# A minibinder against the sheet of an aminoglycoside phosphotransferase

A tryptophan, its broad ring lying beneath the binder's helix, was the landmark of this site on an aminoglycoside phosphotransferase from Actinomycetes. Around it spread a largely nonpolar sheet that included a second tryptophan.

Target sequence: MAAVLHTASGDVFCKGASVDAPTAWTHRREAQLNQFVPPIAPRIRWHIATGGWVVNGFDRALGRHVDVTPGSPDLPVLASTLTMMSTVRAPAAMIQPATARWAAAIAPDLVDGDILIHTDATPKNYVIEGNSISVVDWSAPCRGAAWIDTALMVIRLIRAGHTPDRAEQWAGLVPAWSSAPRHAVTAFVEQSARRLNNRAQTSPAVHLRELAQAATSWASART

Starting minibinder, 63 residues: MKTMEIKIKSGISYSELLKDIKKQILDFIDSNKYSKKEKKKYKKLYLPFAEVLIKVIKEEEKK

Folding the sequences together gives this model.
């Protein structure tokens, strides 16, 4: 469940689940990790388990979802945000490594690193107001290479109508991208395409098919 | 389910606040284009949440 609470002391964004829900652990995890997320993430105000529920209250992120379509004025602000995110070190003991998340098809050295990776590059998690972006939903982060969140966002740019070449040109605004080993990025893109295509075969969801097509186009362009 | 918006009234009794929050949850569920089956499911799941919200708000007020 999600709710905006309009209180006398301001707005609070409330997220939670029944303790019996499969997703209850993600709300506990998000609360545990909030002390480590970057300042562009909403601060947790409270974490409460009561009445058969687990609920978190956050500062409300104000604004609209970032527009990642070609020509959008949001794209430089998004690159600035990803640049800041790419400098945030993960707590080693509390965050699973990227190798555990992508290990089945990518050599561990290609995705290994110390950076806190958000992992969910949907534009819905990036809330823009003026020249600032808030990044929400830190429920499933990992620890890995600094370029990974940017790579995941490039897939979203291509889905939104960028060519692979134009999307990578934008990614070049992020220093961690410019320093990324080319073969590591290519391997990650190829695995992302395989994973998304496999998921799209077993789901009727249009967005999965579109993401799979975007990742495939990107992989093809890099060969 | 869509994100609810809930106004938290101050200066009223616990009983009045509980009734008001439950009404807002019901109104939200009924105002959306959910199926009858979905509406019944959401009401069963989320009406007990009203008491949870009051406890949460009381914790926030202590700060």
């Amino acid at each position: 469940m999600a709710a905006v609470l309009h209180t006398a002391s301001g707005d609070v964004f409330c997220k939670g689940a029944s303790v019996d829900a499969p997703t209850a652990w993600t709300h506990r995890r998000e609360a545990q990790l909030n002390q480590f997320v970057p300042p562009i993430a909403p601060r947790i105000r409270w974490h409460i388990a009561t009445g058969g529920w687990v609920v978190n209250g956050f500062d409300r992120a104000l604004g609209r979802h970032v527009d990642v379509t070609p020509g959008s004025p949001d794209l430089p602000v998004l690159a600035s945000t990803l640049t800041m995110m790419s400098t945030v070190r993960a707590p080693a003991a509390m965050i699973q490594p990227a190798t555990a998340r992508w290990a089945a098809a990518i050599a561990p050295d290609l995705v290994d690193g110390d950076i806190l990776i958000h992992t969910d590059a949907t534009p819905k998690n990036y809330v823009i107001e003026g020249n600032s972006i808030s990044v929400v939903d830190w429920s499933a982060p990992c620890r890995g290479a600094a370029w990974i969140d940017t790579a995941l966002m490039v897939i979203r740019l291509i889905r939104a109508g960028h060519t692979p070449d134009r999307a990578e040109q934008w990614a070049g605004l992020v220093p961690a991208w410019s320093s990324a080993p080319r073969h590591a990025v290519t391997a990650f893109v190829e695995q992302s395409a395989r994973r998304l295509n496999n998921r799209a075969q077993t789901s009727p969801a249009v967005h999965l098919r579109e993401l799979a097509q975007a990742a495939t186009s990107w992989a093809s362009a890099r060969t | 389910m869509k994100t609810m918006e809930i106004k938290i009234k101050s200066g009223i009794s616990y009983s009045e606040l509980l009734k008001d929050i439950k009404k807002q949850i019901l109104d939200f569920i009924d105002s959306n284009k959910y199926s009858k089956k979905e509406k019944k499911k959401y009401k069963k799941l989320y009406l007990p949440f009203a008491e949870v919200l009051i406890k949460v708000i009381k914790e926030e007020e202590k700060k």

All structures and effects described here came from a structural model and are plausible predictions, untested by experiment.

At the start, the binder's first strand paired with the backbone of target A2, V4 and H6. Its second helix ran from the landmark, target W53, past target T50 and I48 to W46 and R45. Every change below was to the binder, and each variant was built on, and compared with, the best design so far.

## The helix across the sheet

The first variant combined L45H with V52A and left predicted affinity about the same. Histidine rested against target W53 as leucine had, while alanine only grazed the surface where valine had met target T50, W53 and V55. Those valine contacts seemed dispensable, but the starting design stayed in place.

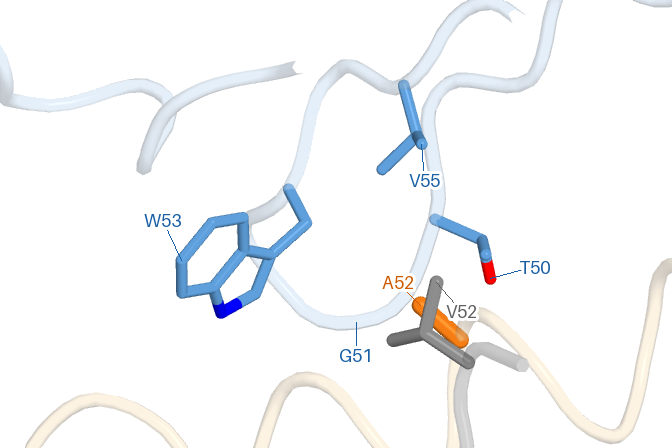
V52A beside target T50, W53 and V55, with the old side chain gray, the new one orange and target residues blue. Each close-up shows one of several predicted models, with close polar atoms joined by dashes; only those that persist from model to model count as bonds in the text.

V52Q with V56L was predicted to diminish binding. Glutamine gave up valine's close contacts, while leucine still lay against target W46 and I48. Binder K55 also lost its hydrogen bond to target T50. Longer side chains may have kept the helix from settling, though either change could have been responsible.

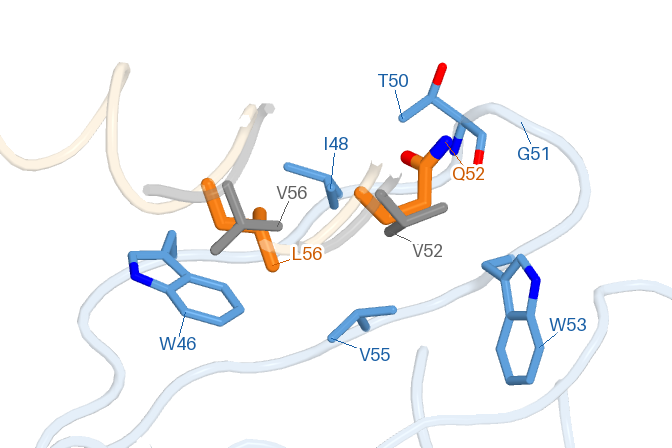
V52Q and V56L among target W46, I48, T50 and W53.

With L53K and E60R, predicted affinity decreased sharply. Lysine reached target L5 as leucine had, but brought a charge to a nonpolar patch. Arginine replaced glutamate's salt bridge to target R45 with a contact between like charges. Both were plausible penalties, and neither change was kept.

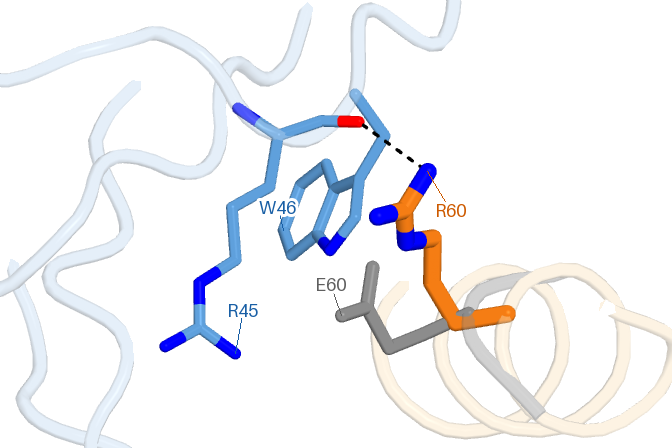
E60R next to target R45 and W46.

## The paired strand and the helix's inner face

E5N together with V56G was predicted to boost binding, and this became the best design so far. Asparagine preserved glutamate's hydrogen bond to target H6. Glycine only brushed target W46 and I48, where valine had rested, yet contacts appeared elsewhere: binder I8 met target L5, and binder F49 met target A3. Removing a side chain may have let the helix sit closer, although the two changes were not separated.

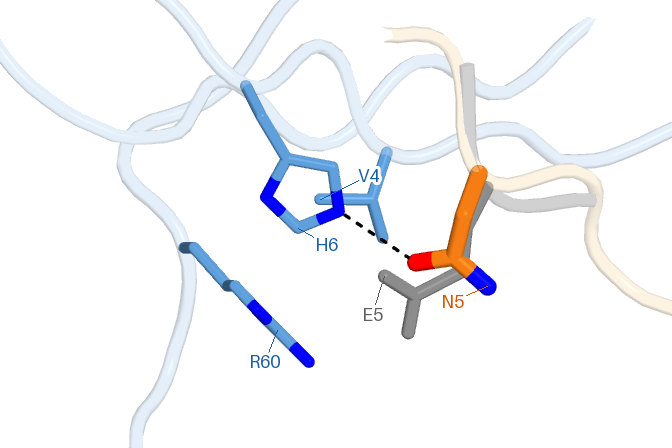
E5N near target V4 and H6.

The variant adding F49L and V52A was predicted to bind more tightly, so both changes were carried forward. Leucine retained phenylalanine's contacts with target M1 and W53 but released A3 and V55, and alanine only skimmed the surface valine had covered. Farther along, the backbone of binder G56 gained a hydrogen bond to target W46, and binder I57 reached target L5. A lower-profile helix face apparently suited the sheet.

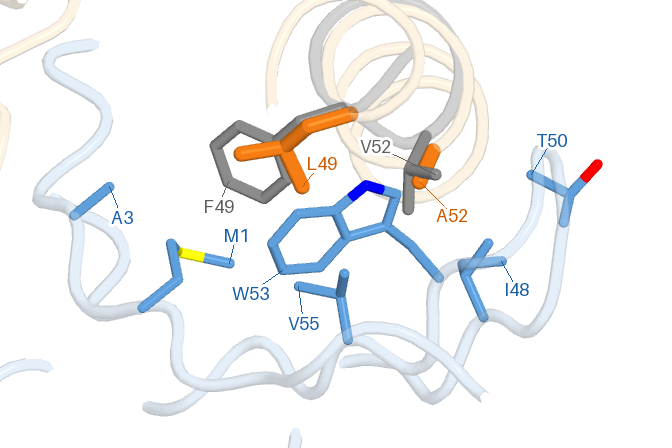
F49L and V52A facing target M1, A3, I48, W53 and V55.

Pairing L53G with E59L was computed to be unfavorable. Binder L53 had nestled against target L5 and C14, which glycine could hardly reach. The new leucine at 59 engaged target I48, but binder M4 lost its backbone pairing with target A2. Glycine probably left a hollow here, and its flexibility can also weaken a helix.

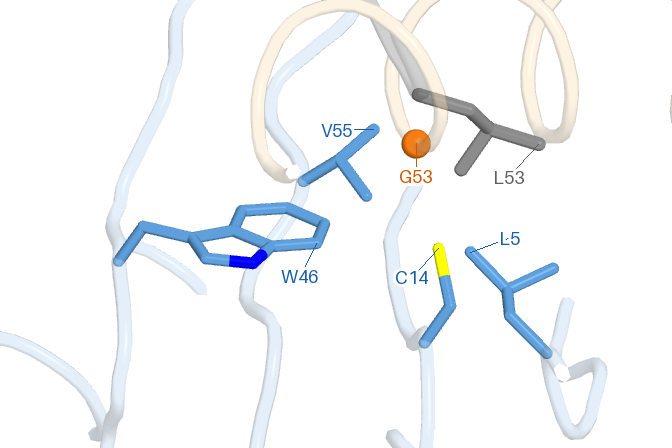
L53G opposite target L5, C14, W46 and V55.

Predicted affinity decreased when S10D accompanied the reversal L49F. Aspartate made a glancing contact with target A8, where serine had no stable partner. Phenylalanine recovered target A3 and V55, a reminder that more contact need not mean a better fit. The result was consistent with a preference for leucine, though the aspartate could also have cost something.

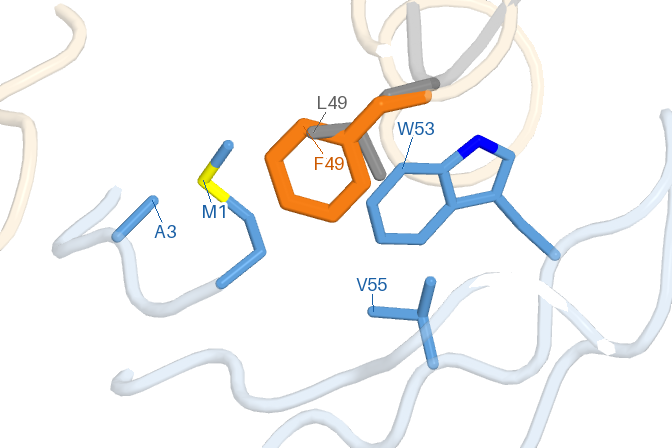
L49F among target M1, A3, W53 and V55.

L45F with L49I made little difference to predicted binding. Phenylalanine preserved the backbone hydrogen bond and side-chain contact with target W53 and also reached target S18. Isoleucine met target M1 and W53 just as leucine had, suggesting that either branched shape would serve. Neither change was adopted.

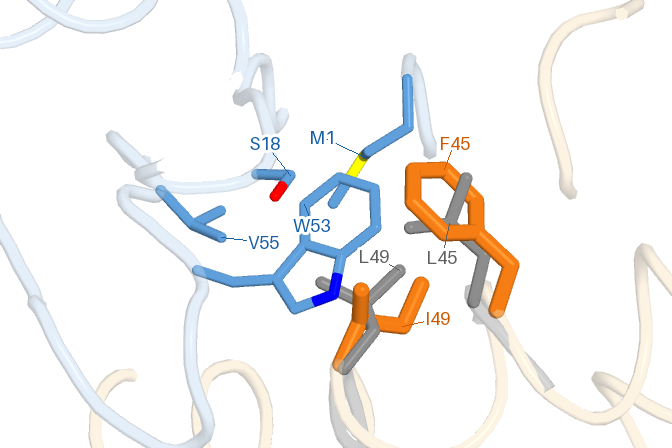
L45F and L49I around target M1, S18 and W53.

I8T, also paired with L49I, was computed to be roughly neutral. Threonine surrendered isoleucine's packing against target L5, H6 and T7, but kept the backbone pairing with H6 and added a hydrogen bond to that residue's backbone. The polar gain may have offset the nonpolar loss. Position 49 again kept its partners.

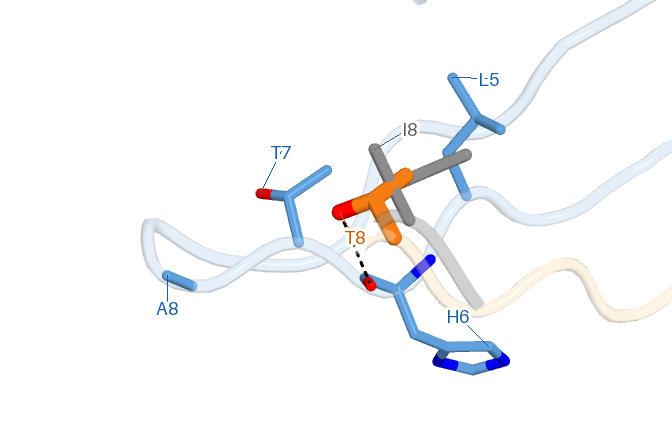
I8T alongside target L5, H6 and T7.

The variant carrying E51F and G56E was predicted to bind more weakly. Position 51 went from grazing target T50 to having no lasting contact. Glutamate at 56 pressed against target W46 and I48 in place of glycine's backbone hydrogen bond, while binder L53 lost target C14 and binder I57 lost target L5. A charged side chain in this tight, nonpolar spot probably pushed the helix outward.

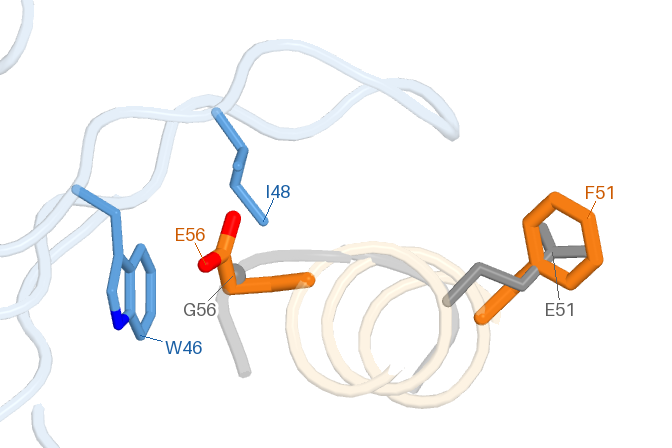
G56E and E51F, shown with target W46 and I48.

N5I and G56Y were predicted to diminish binding greatly. Isoleucine still touched target H6 but could not supply asparagine's hydrogen bond. Tyrosine lay against target W46 and I48 and made its own hydrogen bond to W46, yet the backbone bond disappeared, as did binder L53's contact with target C14. Bulk at 56 again looked costly, though the strand change may have contributed.

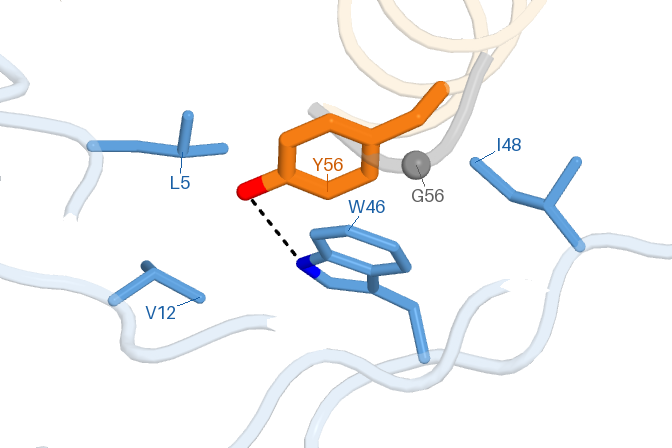
G56Y among target L5, V12, W46 and I48.

## Around the target's first strand

Predicted affinity held about steady with I8Y and I57N. Tyrosine maintained the backbone pairing with target H6 and the contacts with L5 and T7, and asparagine took over isoleucine's contact with target L5. Neither position appeared to require isoleucine, and the best design so far was unchanged.

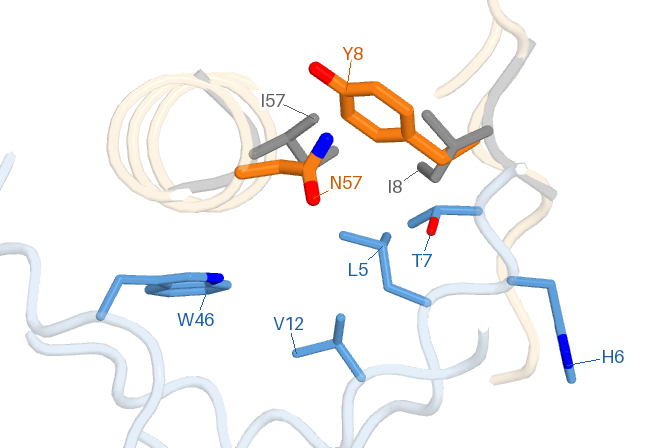
I8Y and I57N near target L5, H6 and T7.

The combination of M4V and L49K was computed to be strongly unfavorable. Previously, binder M4 had paired with the backbone of target A2 and V4, and both it and binder L49 had touched target M1. The variant could not be placed reliably, so its contacts could not explain the result. One possibility was the cost of burying lysine's charge between target M1 and W53.

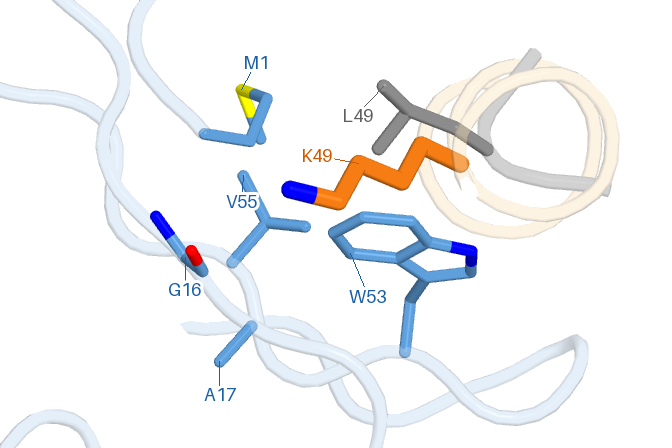
L49K laid onto the earlier design's pose, beside target M1, W53 and V55.

Y46L with L53F had no clear effect on predicted binding. Leucine at 46 stayed on target W53 but let go of target M1. Phenylalanine at 53 kept target L5 and C14 and extended to M1 and A3. This patch seemed to have room for a larger nonpolar group, although a gain and a loss might have cancelled.

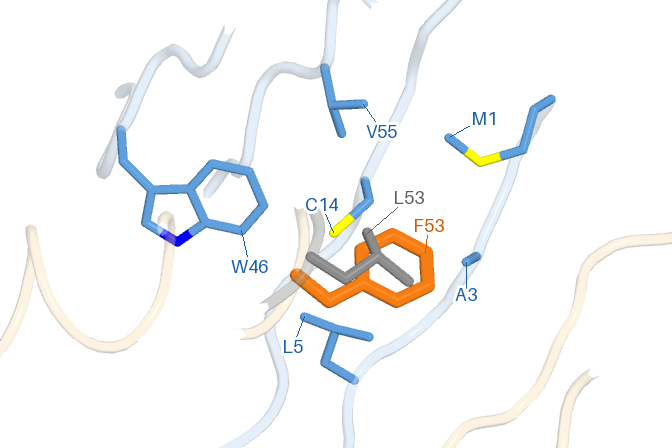
L53F facing target M1, A3, L5 and C14.

A variant with K7M and I8L was predicted to bind about as tightly as the best design so far. Methionine leaned on target H6, which lysine had only brushed. Leucine preserved the contacts with target L5 and T7 and the backbone pairing with H6, which may have mattered more than side-chain identity.

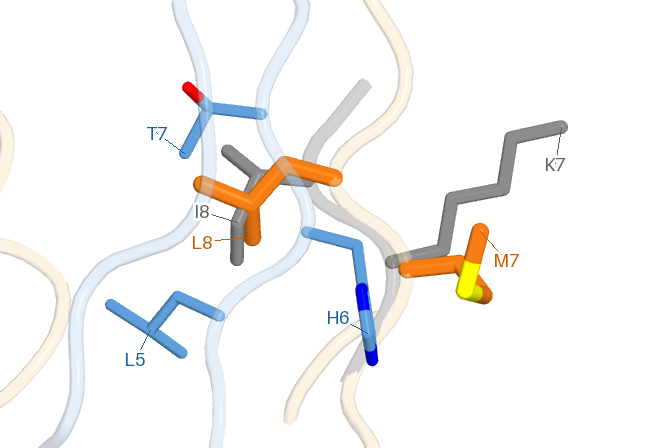
I8L and K7M along target L5, H6 and T7.

## The flank and ends of the helix contact

The charge swaps E51K and K55E left predicted affinity essentially unchanged. Position 51 remained at the fringe of target T50, and position 55 kept target I48 while losing T50. Neither target residue was charged, which may explain the indifference.

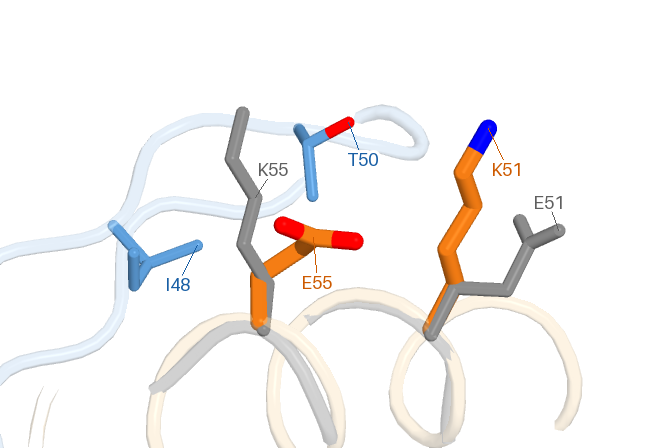
K55E and E51K beside target I48 and T50.

I8N with E60M was computed to be about neutral. Asparagine held the backbone pairing with target H6 and the contact with T7, but lost L5. Methionine exchanged the salt bridge to target R45 for packing against target V12, R45 and W46. The salt bridge therefore seemed replaceable by nonpolar contact.

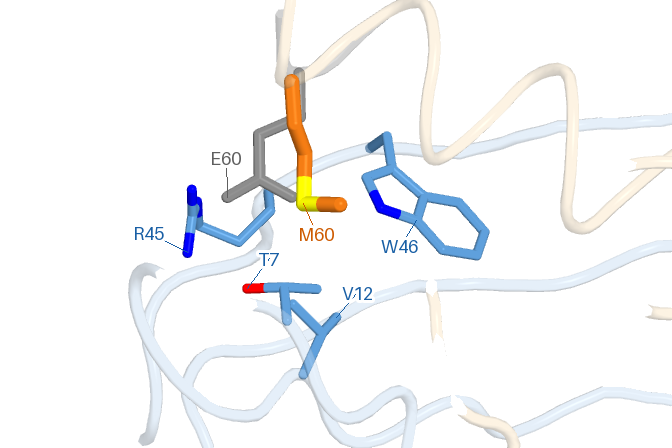
E60M among target V12, R45 and W46.

K2Y and L49M scarcely moved predicted affinity and were not retained. Tyrosine, like lysine, only skirted target A2. Methionine met target M1 and W53 as leucine and isoleucine had, consistent with a site that accepted several medium-sized nonpolar side chains.

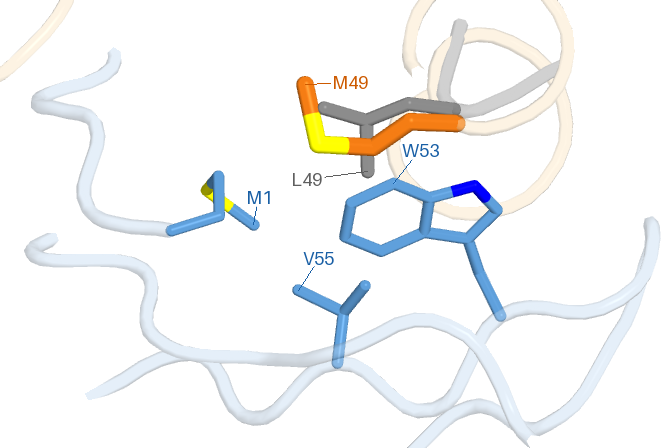
L49M next to target M1, W53 and V55.

## The whole interface

The best design overall carried E5N, F49L, V52A and V56G. It was predicted to bind more tightly than the starting design, and its interface was modelled with confidence.

Final sequence: MKTMNIKIKSGISYSELLKDIKKQILDFIDSNKYSKKEKKKYKKLYLPLAEALIKGIKEEEKK

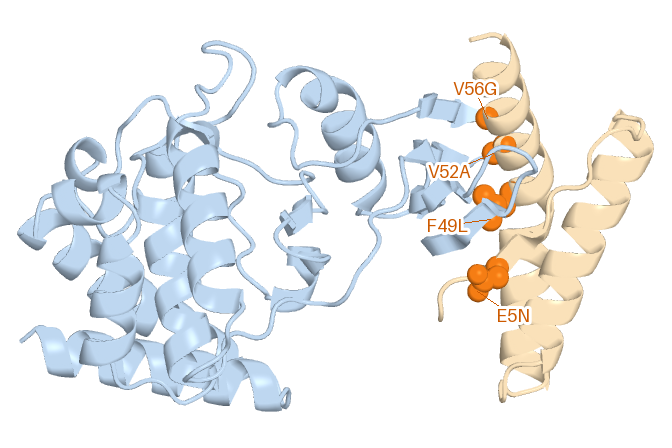
The final complex, with the target pale blue, the binder pale orange and side chains that differ from the start as orange spheres.

The predictions favored a binder that paired a strand with the target's edge and laid a helix close against its sheet. Because changes came in pairs, the preferences at single positions remained inferences. Binder positions 4, 6 and 8 supplied backbone hydrogen bonds to target A2, V4 and H6. Position 8 tolerated varied side chains, and a polar residue at 5 maintained a hydrogen bond to target H6.

On the helix, binder positions 45 and 46 rested on target W53 and accepted some substitution. The predictions favored leucine, isoleucine or methionine at 49, a small residue such as alanine at 52, a substantial nonpolar side chain at 53 against target L5 and C14, and glycine at 56 beside target W46. Glutamate or methionine served at 60, near target R45. The changes to avoid, on this computed evidence, were lysine at 49 or 53, glutamine at 52, glycine at 53, arginine at 60 and, most consistently, added bulk at 56.